User: What is the target, and where does the binder sit?

Reply: It is a DUSAM domain-containing protein from Myxococcota, possibly just one domain of it. The site spans two helical stretches and the loop between them, mixing acidic and hydrophobic side chains.

User: Here is the target: MQTDRYDWLLVQLDEVGEAVSKIAAALLDVEVDQEQLLPLDQQTDALLEEVFDHGRIALVDARTAAMILRPPSRIRAYAQLLAQKSRLLHELGRVQASHALAGRALALQLEAADLETDPEKVDHAAIEALLDRDPPLHLGARQQQLLDALDGSE

And the starting 74-residue minibinder: SEEEVRAVYEELQEAAENGDMTEEMEEIMRQLEEIMEAGDYGPKAMRKFARLRRDLRFLKEQQEAEKKREKRQQ

The two are predicted to dock like this:
């Protein structure tokens, strides 16, 4: 049972990684239009629901979501997919939704870093990319505290 | 990258020359100096830089908003 669940997790995380890569590749393509992105957005939504129960997870705060989604690798995968969906939403003209989703991705990456016992698994590059978003993402008091803790670790 | 860190540092030097420097911007400048002196541009240092760069953008937006309010007061 434990081995079967671990294998199933790895298969799901591989599917998420493939989707993240597909979105990234599509967004690098020159002159992509909405008709080319809409099916990809729909596929992303299906995966978010299938793997992460996104419709229910989105209803709770980031800390609660992280506790449900454990282990940290699963939290990072969810945050990565949300970050890519935010980029899709931006290209589709849904700027406010894009911004909100990117903010949630940043919050979840910080929660995953807080729960992670192996400092080398912290995704500093993902956090950097989200901190570099324009306009800047909102950081609440907890997110600032988590960043402070991360700045002090090795 | 090291180039990005130096570019933001030079931007702060220009702000100082133009009289636009604040205490908060001085703190950002000091932290950028620490990154450059350490010479370590790995993932952790670059994430710290991203936070500093973000903070600077916020401070500049506040400066612009204050300038607009002052113009309306005439």
């Amino acid at each position: 049972m434990q081995t079967d669940r671990y294998d199933w997790l790895l298969v799901q995380l591989d599917e998420v990684g493939e989707a993240v890569s597909k979105i990234a590749a599509a967004l690098l393509d020159v002159e992509v239009d909405q008709e080319q992105l809409l099916p990809l957005d729909q596929q992303t939504d299906a995966l978010l629901e299938e793997v992460f129960d996104h419709g229910r997870i989105a209803l709770v705060d980031a800390r609660t979501a992280a506790m449900i989604l454990r282990p940290p690798s699963r939290i990072r995968a969810y945050a990565q997919l949300l970050a890519q969906k935010s980029r899709l939403l931006h290209e589709l003209g849904r700027v406010q939704a894009s911004h909100a989703l990117a903010g949630r991705a940043l919050a979840l990456q910080l929660e995953a870093a807080d729960l992670e016992t192996d400092p080398e698994k912290v995704d500093h590059a993902a956090i950097e990319a989200l901190l570099d978003r324009d306009p800047p993402l909102h950081l609440g008091a907890r997110q600032q505290q988590l960043l402070d803790a991360l700045d002090g670790s090795e | 990258s090291e180039e990005e860190v130096r570019a933001v540092y030079e931007e702060l030097q220009e702000a100082a020359e133009n009289g636009d420097m604040t205490e908060e911007m001085e703190e950002i400048m000091r932290q950028l100096e620490e990154i450059m002196e350490a010479g370590d541009y790995g993932p952790k240092a670059m994430r710290k830089f991203a936070r500093l760069r973000r903070d600077l953008r916020f401070l500049k937006e506040q400066q612009e908003a204050e300038k607009k309010r002052e113009k309306r007061q005439q």

How do I read the results?

Reply: All structures and binding outcomes here are predictions, with no measured affinities behind them. Each round is compared with the running best. Residues numbered above 100 are the target's; the rest are the binder's, in its third helix unless noted.

User: What about arginine 51 to aspartate with arginine 53 to lysine?

Reply: Arg51 lies against Leu147 and forms salt bridges with Asp148 and Asp151; Arg53 grazes Asp132. The pair underperforms badly in silico, with no reliable pose. Aspartate facing two aspartates probably brings repulsion, though neither edit is isolated.

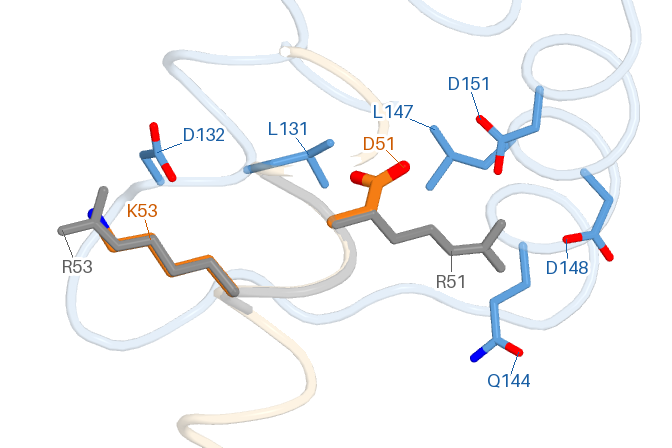
Arginine 51 to aspartate and arginine 53 to lysine, overlaid on the earlier pose near Asp132, Asp148 and Asp151, with old side chains gray, new ones orange and target residues blue. Throughout, dashed lines are the polar contacts of just the one model drawn; a bond that most other predictions lack is treated as absent in the text.

User: Proline 43 to threonine?

Reply: Pro43 only brushes Asp-flanked His124. Predicted affinity is lower, and the binder's placement becomes uncertain. So faint a contact explains little; proline may help shape the helix.

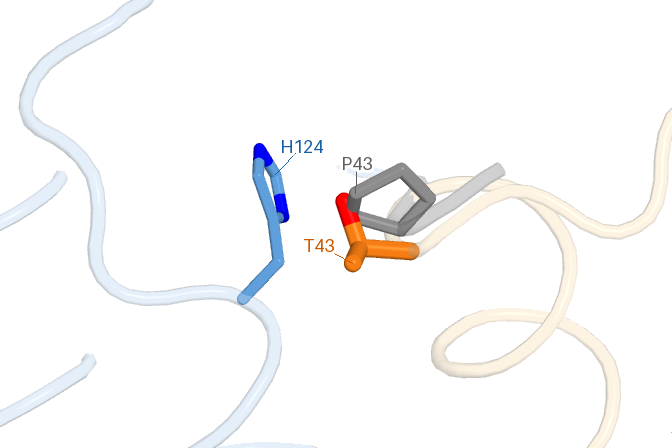
Proline 43 to threonine, beside His124.

User: Methionine 29 to lysine?

Reply: Met29, in the second helix, has no lasting target contact. The edit is expected to help and is carried forward. Lys29 makes none either, so contacts don't explain the gain.

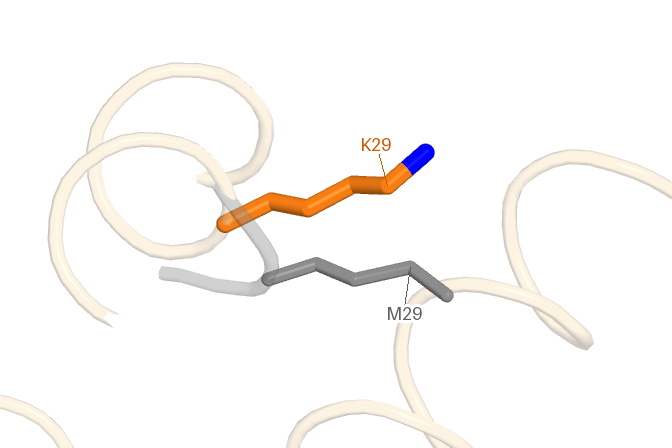
Methionine 29 to lysine, with no target residue close enough to draw.

User: Arginine 47 to methionine with arginine 54 to asparagine?

Reply: Arg47 hydrogen-bonds to His124, pairs with Asp151 and rests on His124, Ile127, Glu128 and Leu150. Arg54 bonds to Leu137's backbone and touches Leu139. This is a much poorer predicted binder. Met47 keeps most of the packing but neither polar link; Asn54 keeps the backbone bond and trades Leu139 for Leu131. Losing two positive charges beside an acidic surface may be costly here.

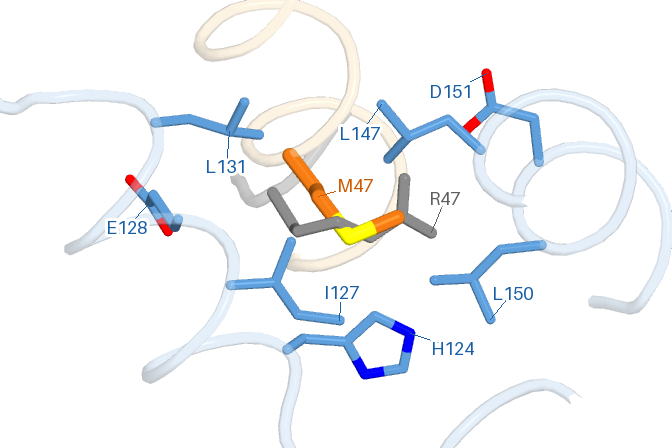
Arginine 47 to methionine, near His124, Ile127, Leu150 and Asp151.

User: Arginine 51 to tyrosine with arginine 53 to glutamate?

Reply: Arg51 pairs with Asp148 and Asp151, and Arg53 now with Asp132. The edits are predicted to destabilize the complex severely, leaving no dependable pose. Neither replacement can form those salt bridges, and Glu53 may repel Asp132.

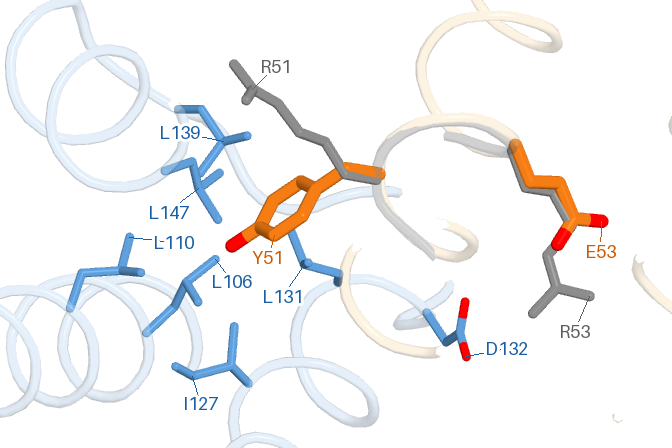
Arginine 51 to tyrosine and arginine 53 to glutamate, overlaid on the earlier pose near Leu131, Asp132 and Leu147.

User: Glutamate 61 to tyrosine?

Reply: Glu61 has no consistent target partner. Predicted affinity is far lower, with no clear docking arrangement. The contacts offer no explanation.

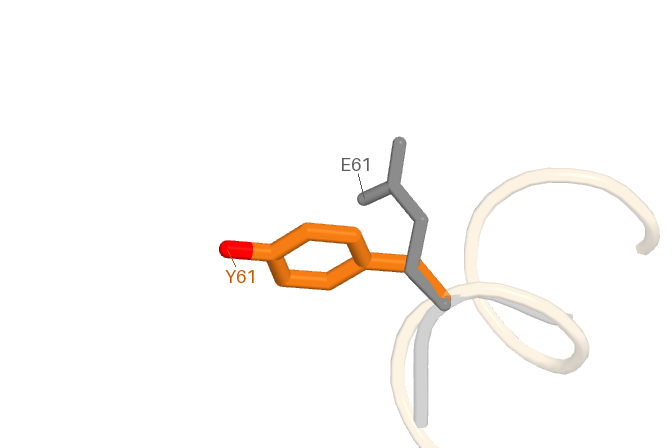
Glutamate 61 to tyrosine, overlaid on the earlier pose, with no target residue close enough to draw.

User: Lysine 44 to serine with arginine 47 to threonine?

Reply: Lys44 touches His124, bonds to Ser153's backbone and pairs with Glu154; Arg47 reaches from His124 to Asp151. The edits are expected to hurt. Ser44 hydrogen-bonds to Glu154 and Thr47 to His124, but both salt bridges and the packing at 47 disappear, probably because these side chains are short and neutral.

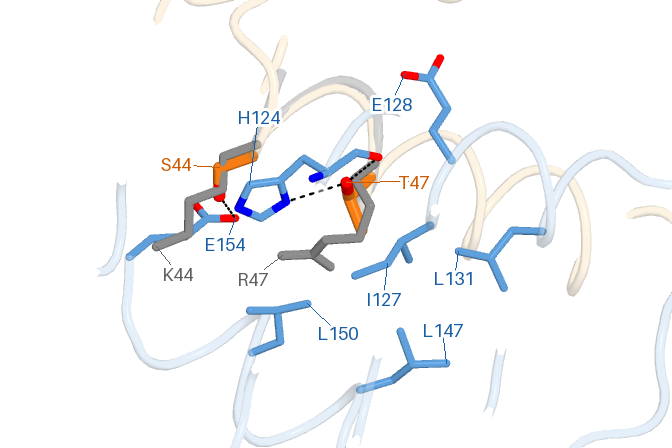
Lysine 44 to serine and arginine 47 to threonine, near His124, Ile127 and Glu154.

User: Arginine 54 to lysine with phenylalanine 58 to tyrosine?

Reply: Arg54 contacts Leu137 and Leu139, and Phe58 rests on Pro136. The variant underperforms heavily in silico and has no trustworthy pose. Lysine may miss the backbone bond, or the added hydroxyl may fit poorly.

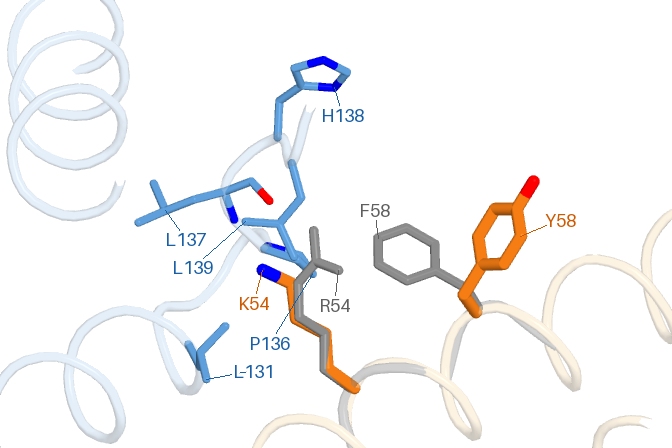
Arginine 54 to lysine and phenylalanine 58 to tyrosine, overlaid on the earlier pose near Pro136, Leu137 and Leu139.

User: Lysine 44 to arginine with arginine 47 to histidine?

Reply: Both touch His124, with Lys44 pairing with Glu154 and Arg47 with Asp151. Predicted affinity drops sharply, and placement is unresolved. Histidine may lack the reach to cover Ile127 and Leu150, though Arg44 could also contribute.

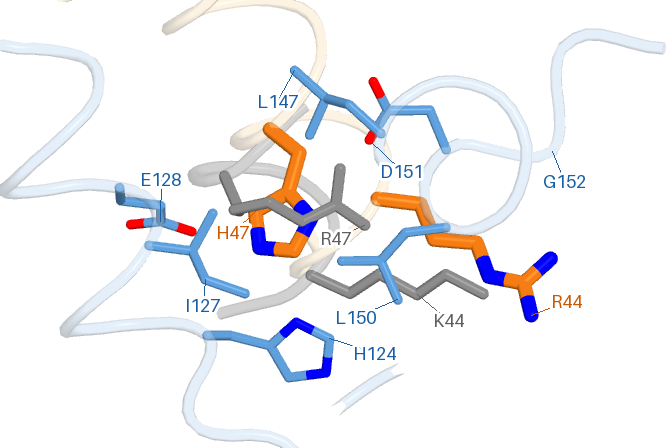
Lysine 44 to arginine and arginine 47 to histidine, near His124, Leu150 and Asp151.

User: Arginine 47 to glutamate with arginine 54 to lysine?

Reply: Arg47 sits between Glu128 and Asp151, while Arg54 holds Leu137's backbone. The result is a far poorer predicted binder without a credible pose. Glu47 probably repels its acidic neighbors, but Lys54 may share the blame.

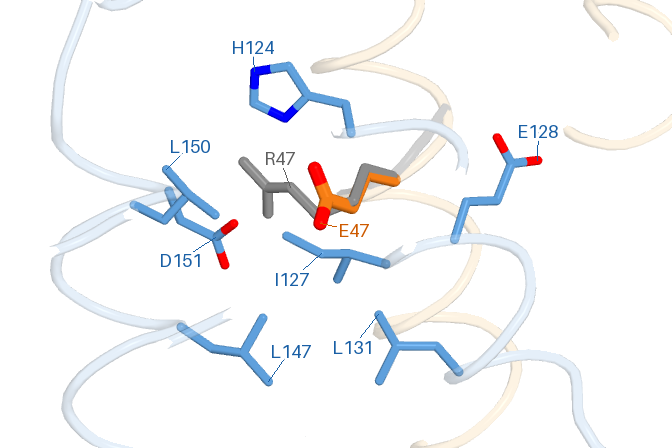
Arginine 47 to glutamate, overlaid on the earlier pose near Glu128 and Asp151.

User: Arginine 47 to tyrosine with alanine 50 to leucine?

Reply: Arg47 covers the patch around Ile127, and Ala50 sits against Glu128 and Leu131. The pair underperforms in silico. Tyr47 keeps the His124 bond and adds Leu131, while Leu50 adds Asp132, but the Asp151 salt bridge goes. The extra bulk may fit less comfortably.

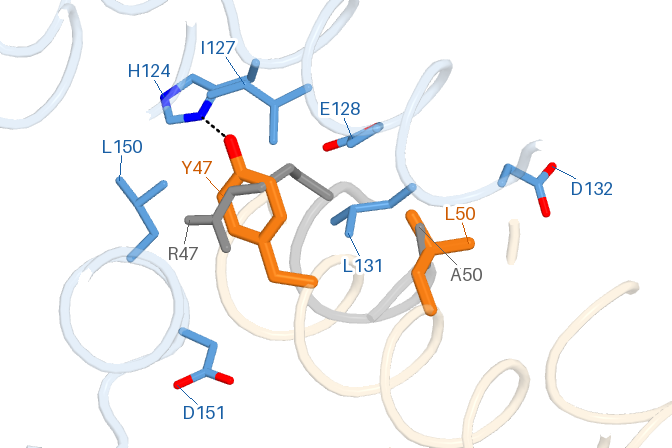
Arginine 47 to tyrosine and alanine 50 to leucine, near His124, Leu131 and Asp132.

User: Arginine 47 to tyrosine with arginine 57 to tyrosine?

Reply: Arg47 pairs with Asp151; Arg57 pairs with Asp134 and touches Pro136. These edits are expected to hurt greatly, and no convincing pose emerges. Replacing two salt-bridging residues with bulky rings is a plausible cause.

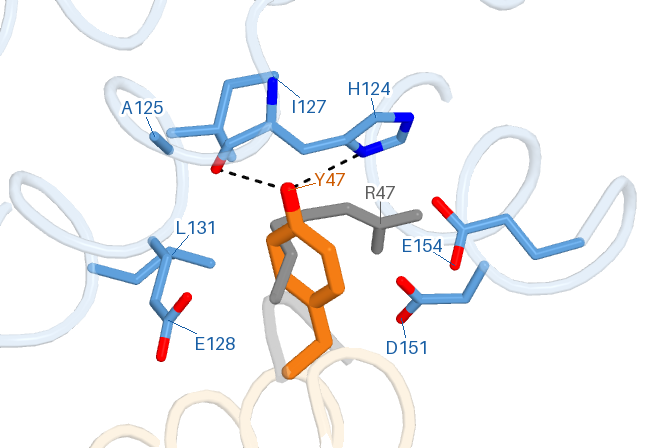
Arginine 47 to tyrosine, near His124, Ile127 and Asp151.

User: Arginine 54 to histidine alone?

Reply: Arg54 bonds to Leu137's backbone and leans on Leu139. Predicted affinity is essentially unchanged, so the running best stands. His54 keeps both contacts and adds Leu131 and Pro136, suggesting that the hydrogen bond matters more than charge here.

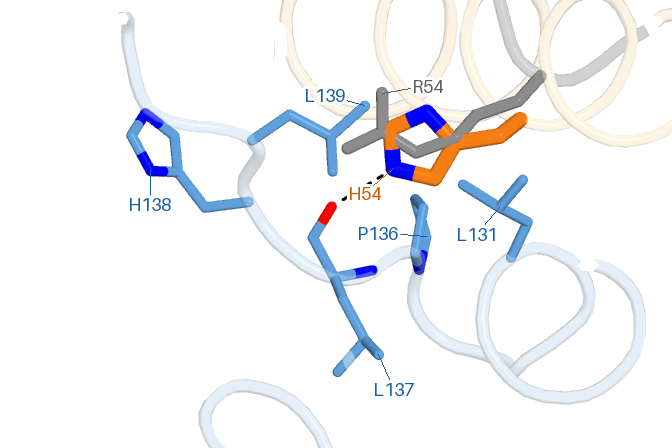
Arginine 54 to histidine, near Leu131, Pro136, Leu137 and Leu139.

User: Arginine 47 to methionine with phenylalanine 58 to valine?

Reply: Arg47 combines packing with links to His124 and Asp151, and Phe58 lies on Pro136. This variant outperforms in silico and becomes the running best. Met47 packs against His124, Ile127 and Leu150, Val58 keeps Pro136, and Arg51 gains a bond to Gln144's backbone. A smaller residue at 58 may let the helix settle, though neither edit earns sole credit.

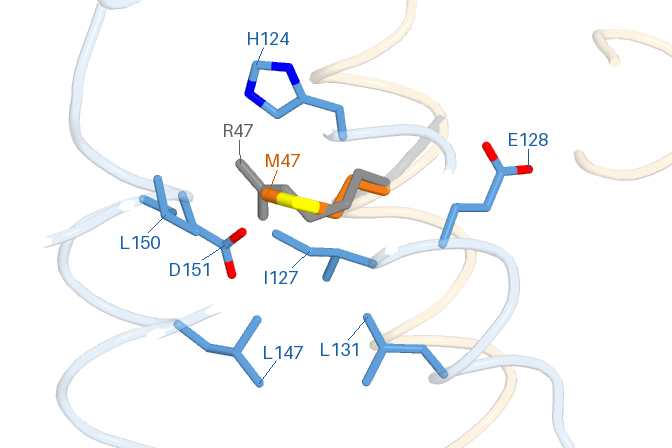
Arginine 47 to methionine, near His124, Ile127 and Leu150.

User: Arginine 54 to asparagine with glutamate 61 to tyrosine?

Reply: Arg54 contacts Pro136, Leu137 and Leu139; Glu61 now sits near the like-charged Asp134. The pair is predicted to stabilize the complex and is kept. Asn54 retains the Leu137 bond and touches Leu131. Tyr61 hydrogen-bonds to Asp134 and packs along Asp134, Pro135 and Pro136, plausibly replacing repulsion with a good fit. Both edits appeared in earlier losing variants, so their surroundings seem to matter.

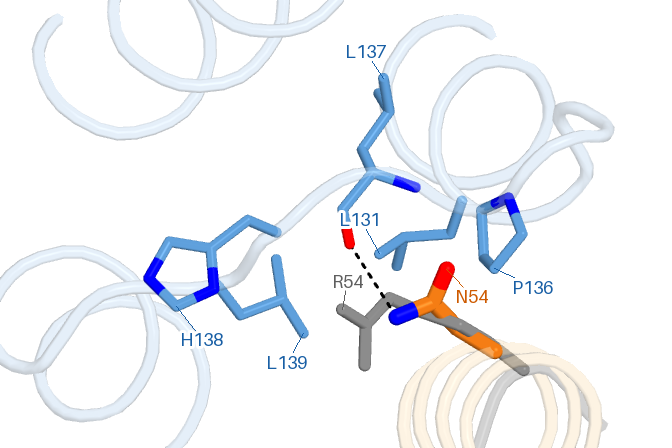
Arginine 54 to asparagine, near Leu131, Leu137 and Leu139.

User: Aspartate 55 to glutamine with arginine 57 to glutamine?

Reply: Asp55 has no regular target contact. Arg57 bonds to the backbones of Asp132 and Arg133, pairs with Asp132 and touches Pro136. Predicted affinity is higher, and both edits stay. Gln57 keeps only Pro136 and Gln55 has no steady partner, so contacts don't account for the gain.

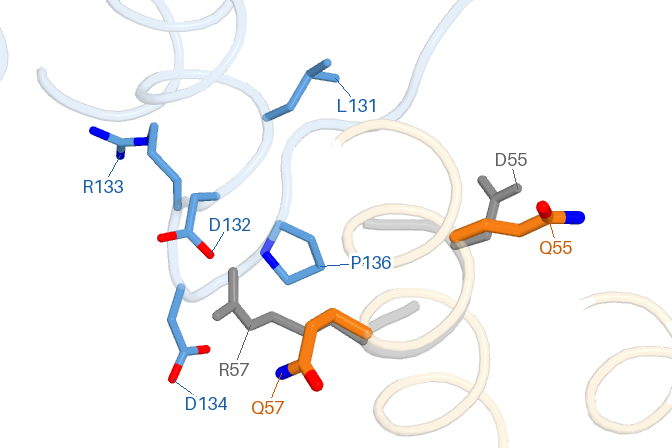
Aspartate 55 to glutamine and arginine 57 to glutamine, near Asp132, Arg133 and Pro136.

User: Methionine 47 to phenylalanine with valine 58 to leucine?

Reply: Met47 now touches His124, Ile127, Glu128, Leu147, Leu150 and Asp151; Val58 touches Pro136 and His138. The variant is a much poorer predicted binder. Both replacements keep those partners, but Lys44 and Lys48 lose their packing on Asp151, and Lys48 its bond to Ser153. Larger side chains may shift the helix.

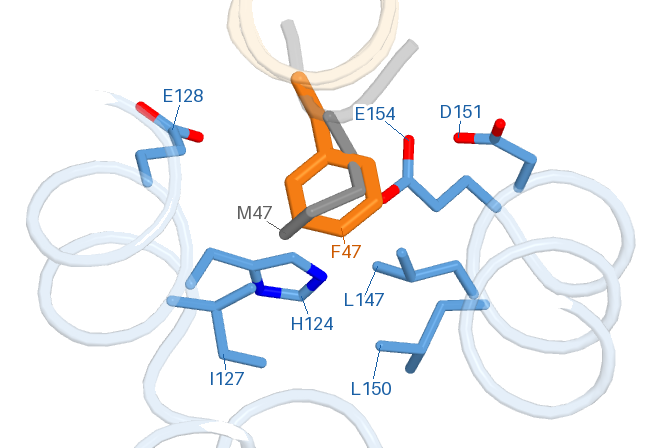
Methionine 47 to phenylalanine, near Ile127, Leu147, Leu150 and Asp151.

User: Which design is best overall?

Reply: The one carrying Lys29, Met47, Asn54, Gln55, Gln57, Val58 and Tyr61. It far outperforms the start in silico, with a confidently modelled interface: SEEEVRAVYEELQEAAENGDMTEEMEEIKRQLEEIMEAGDYGPKAMMKFARLRNQLQVLKYQQEAEKKREKRQQ

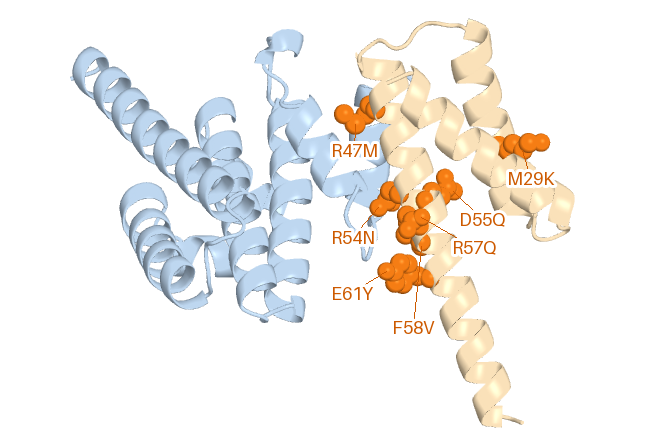
The whole final complex, target pale blue and binder pale orange, with side chains that differ from the start as orange spheres.

User: What does this target want from a binder?

Reply: The predictions favor one helix with positive charges facing the target's acids: Arg51 at Asp148 and Asp151, Lys48 at Asp151, and Arg53 at Asp132. They favor flexible methionine at 47 over Ile127 and Leu150, at least alongside Val58, and small Ala50 against Leu131. Along the loop, they favor a hydrogen-bond donor at 54 for Leu137's backbone, with Gln57, compact Val58 and, in this setting, Tyr61 around Pro136.

They disfavor replacing Pro43, and variants with acids at 47, 51 or 53, rings or threonine at 47, or lysine at 54. Most of that evidence comes from paired edits, so it applies most firmly to the combinations tried.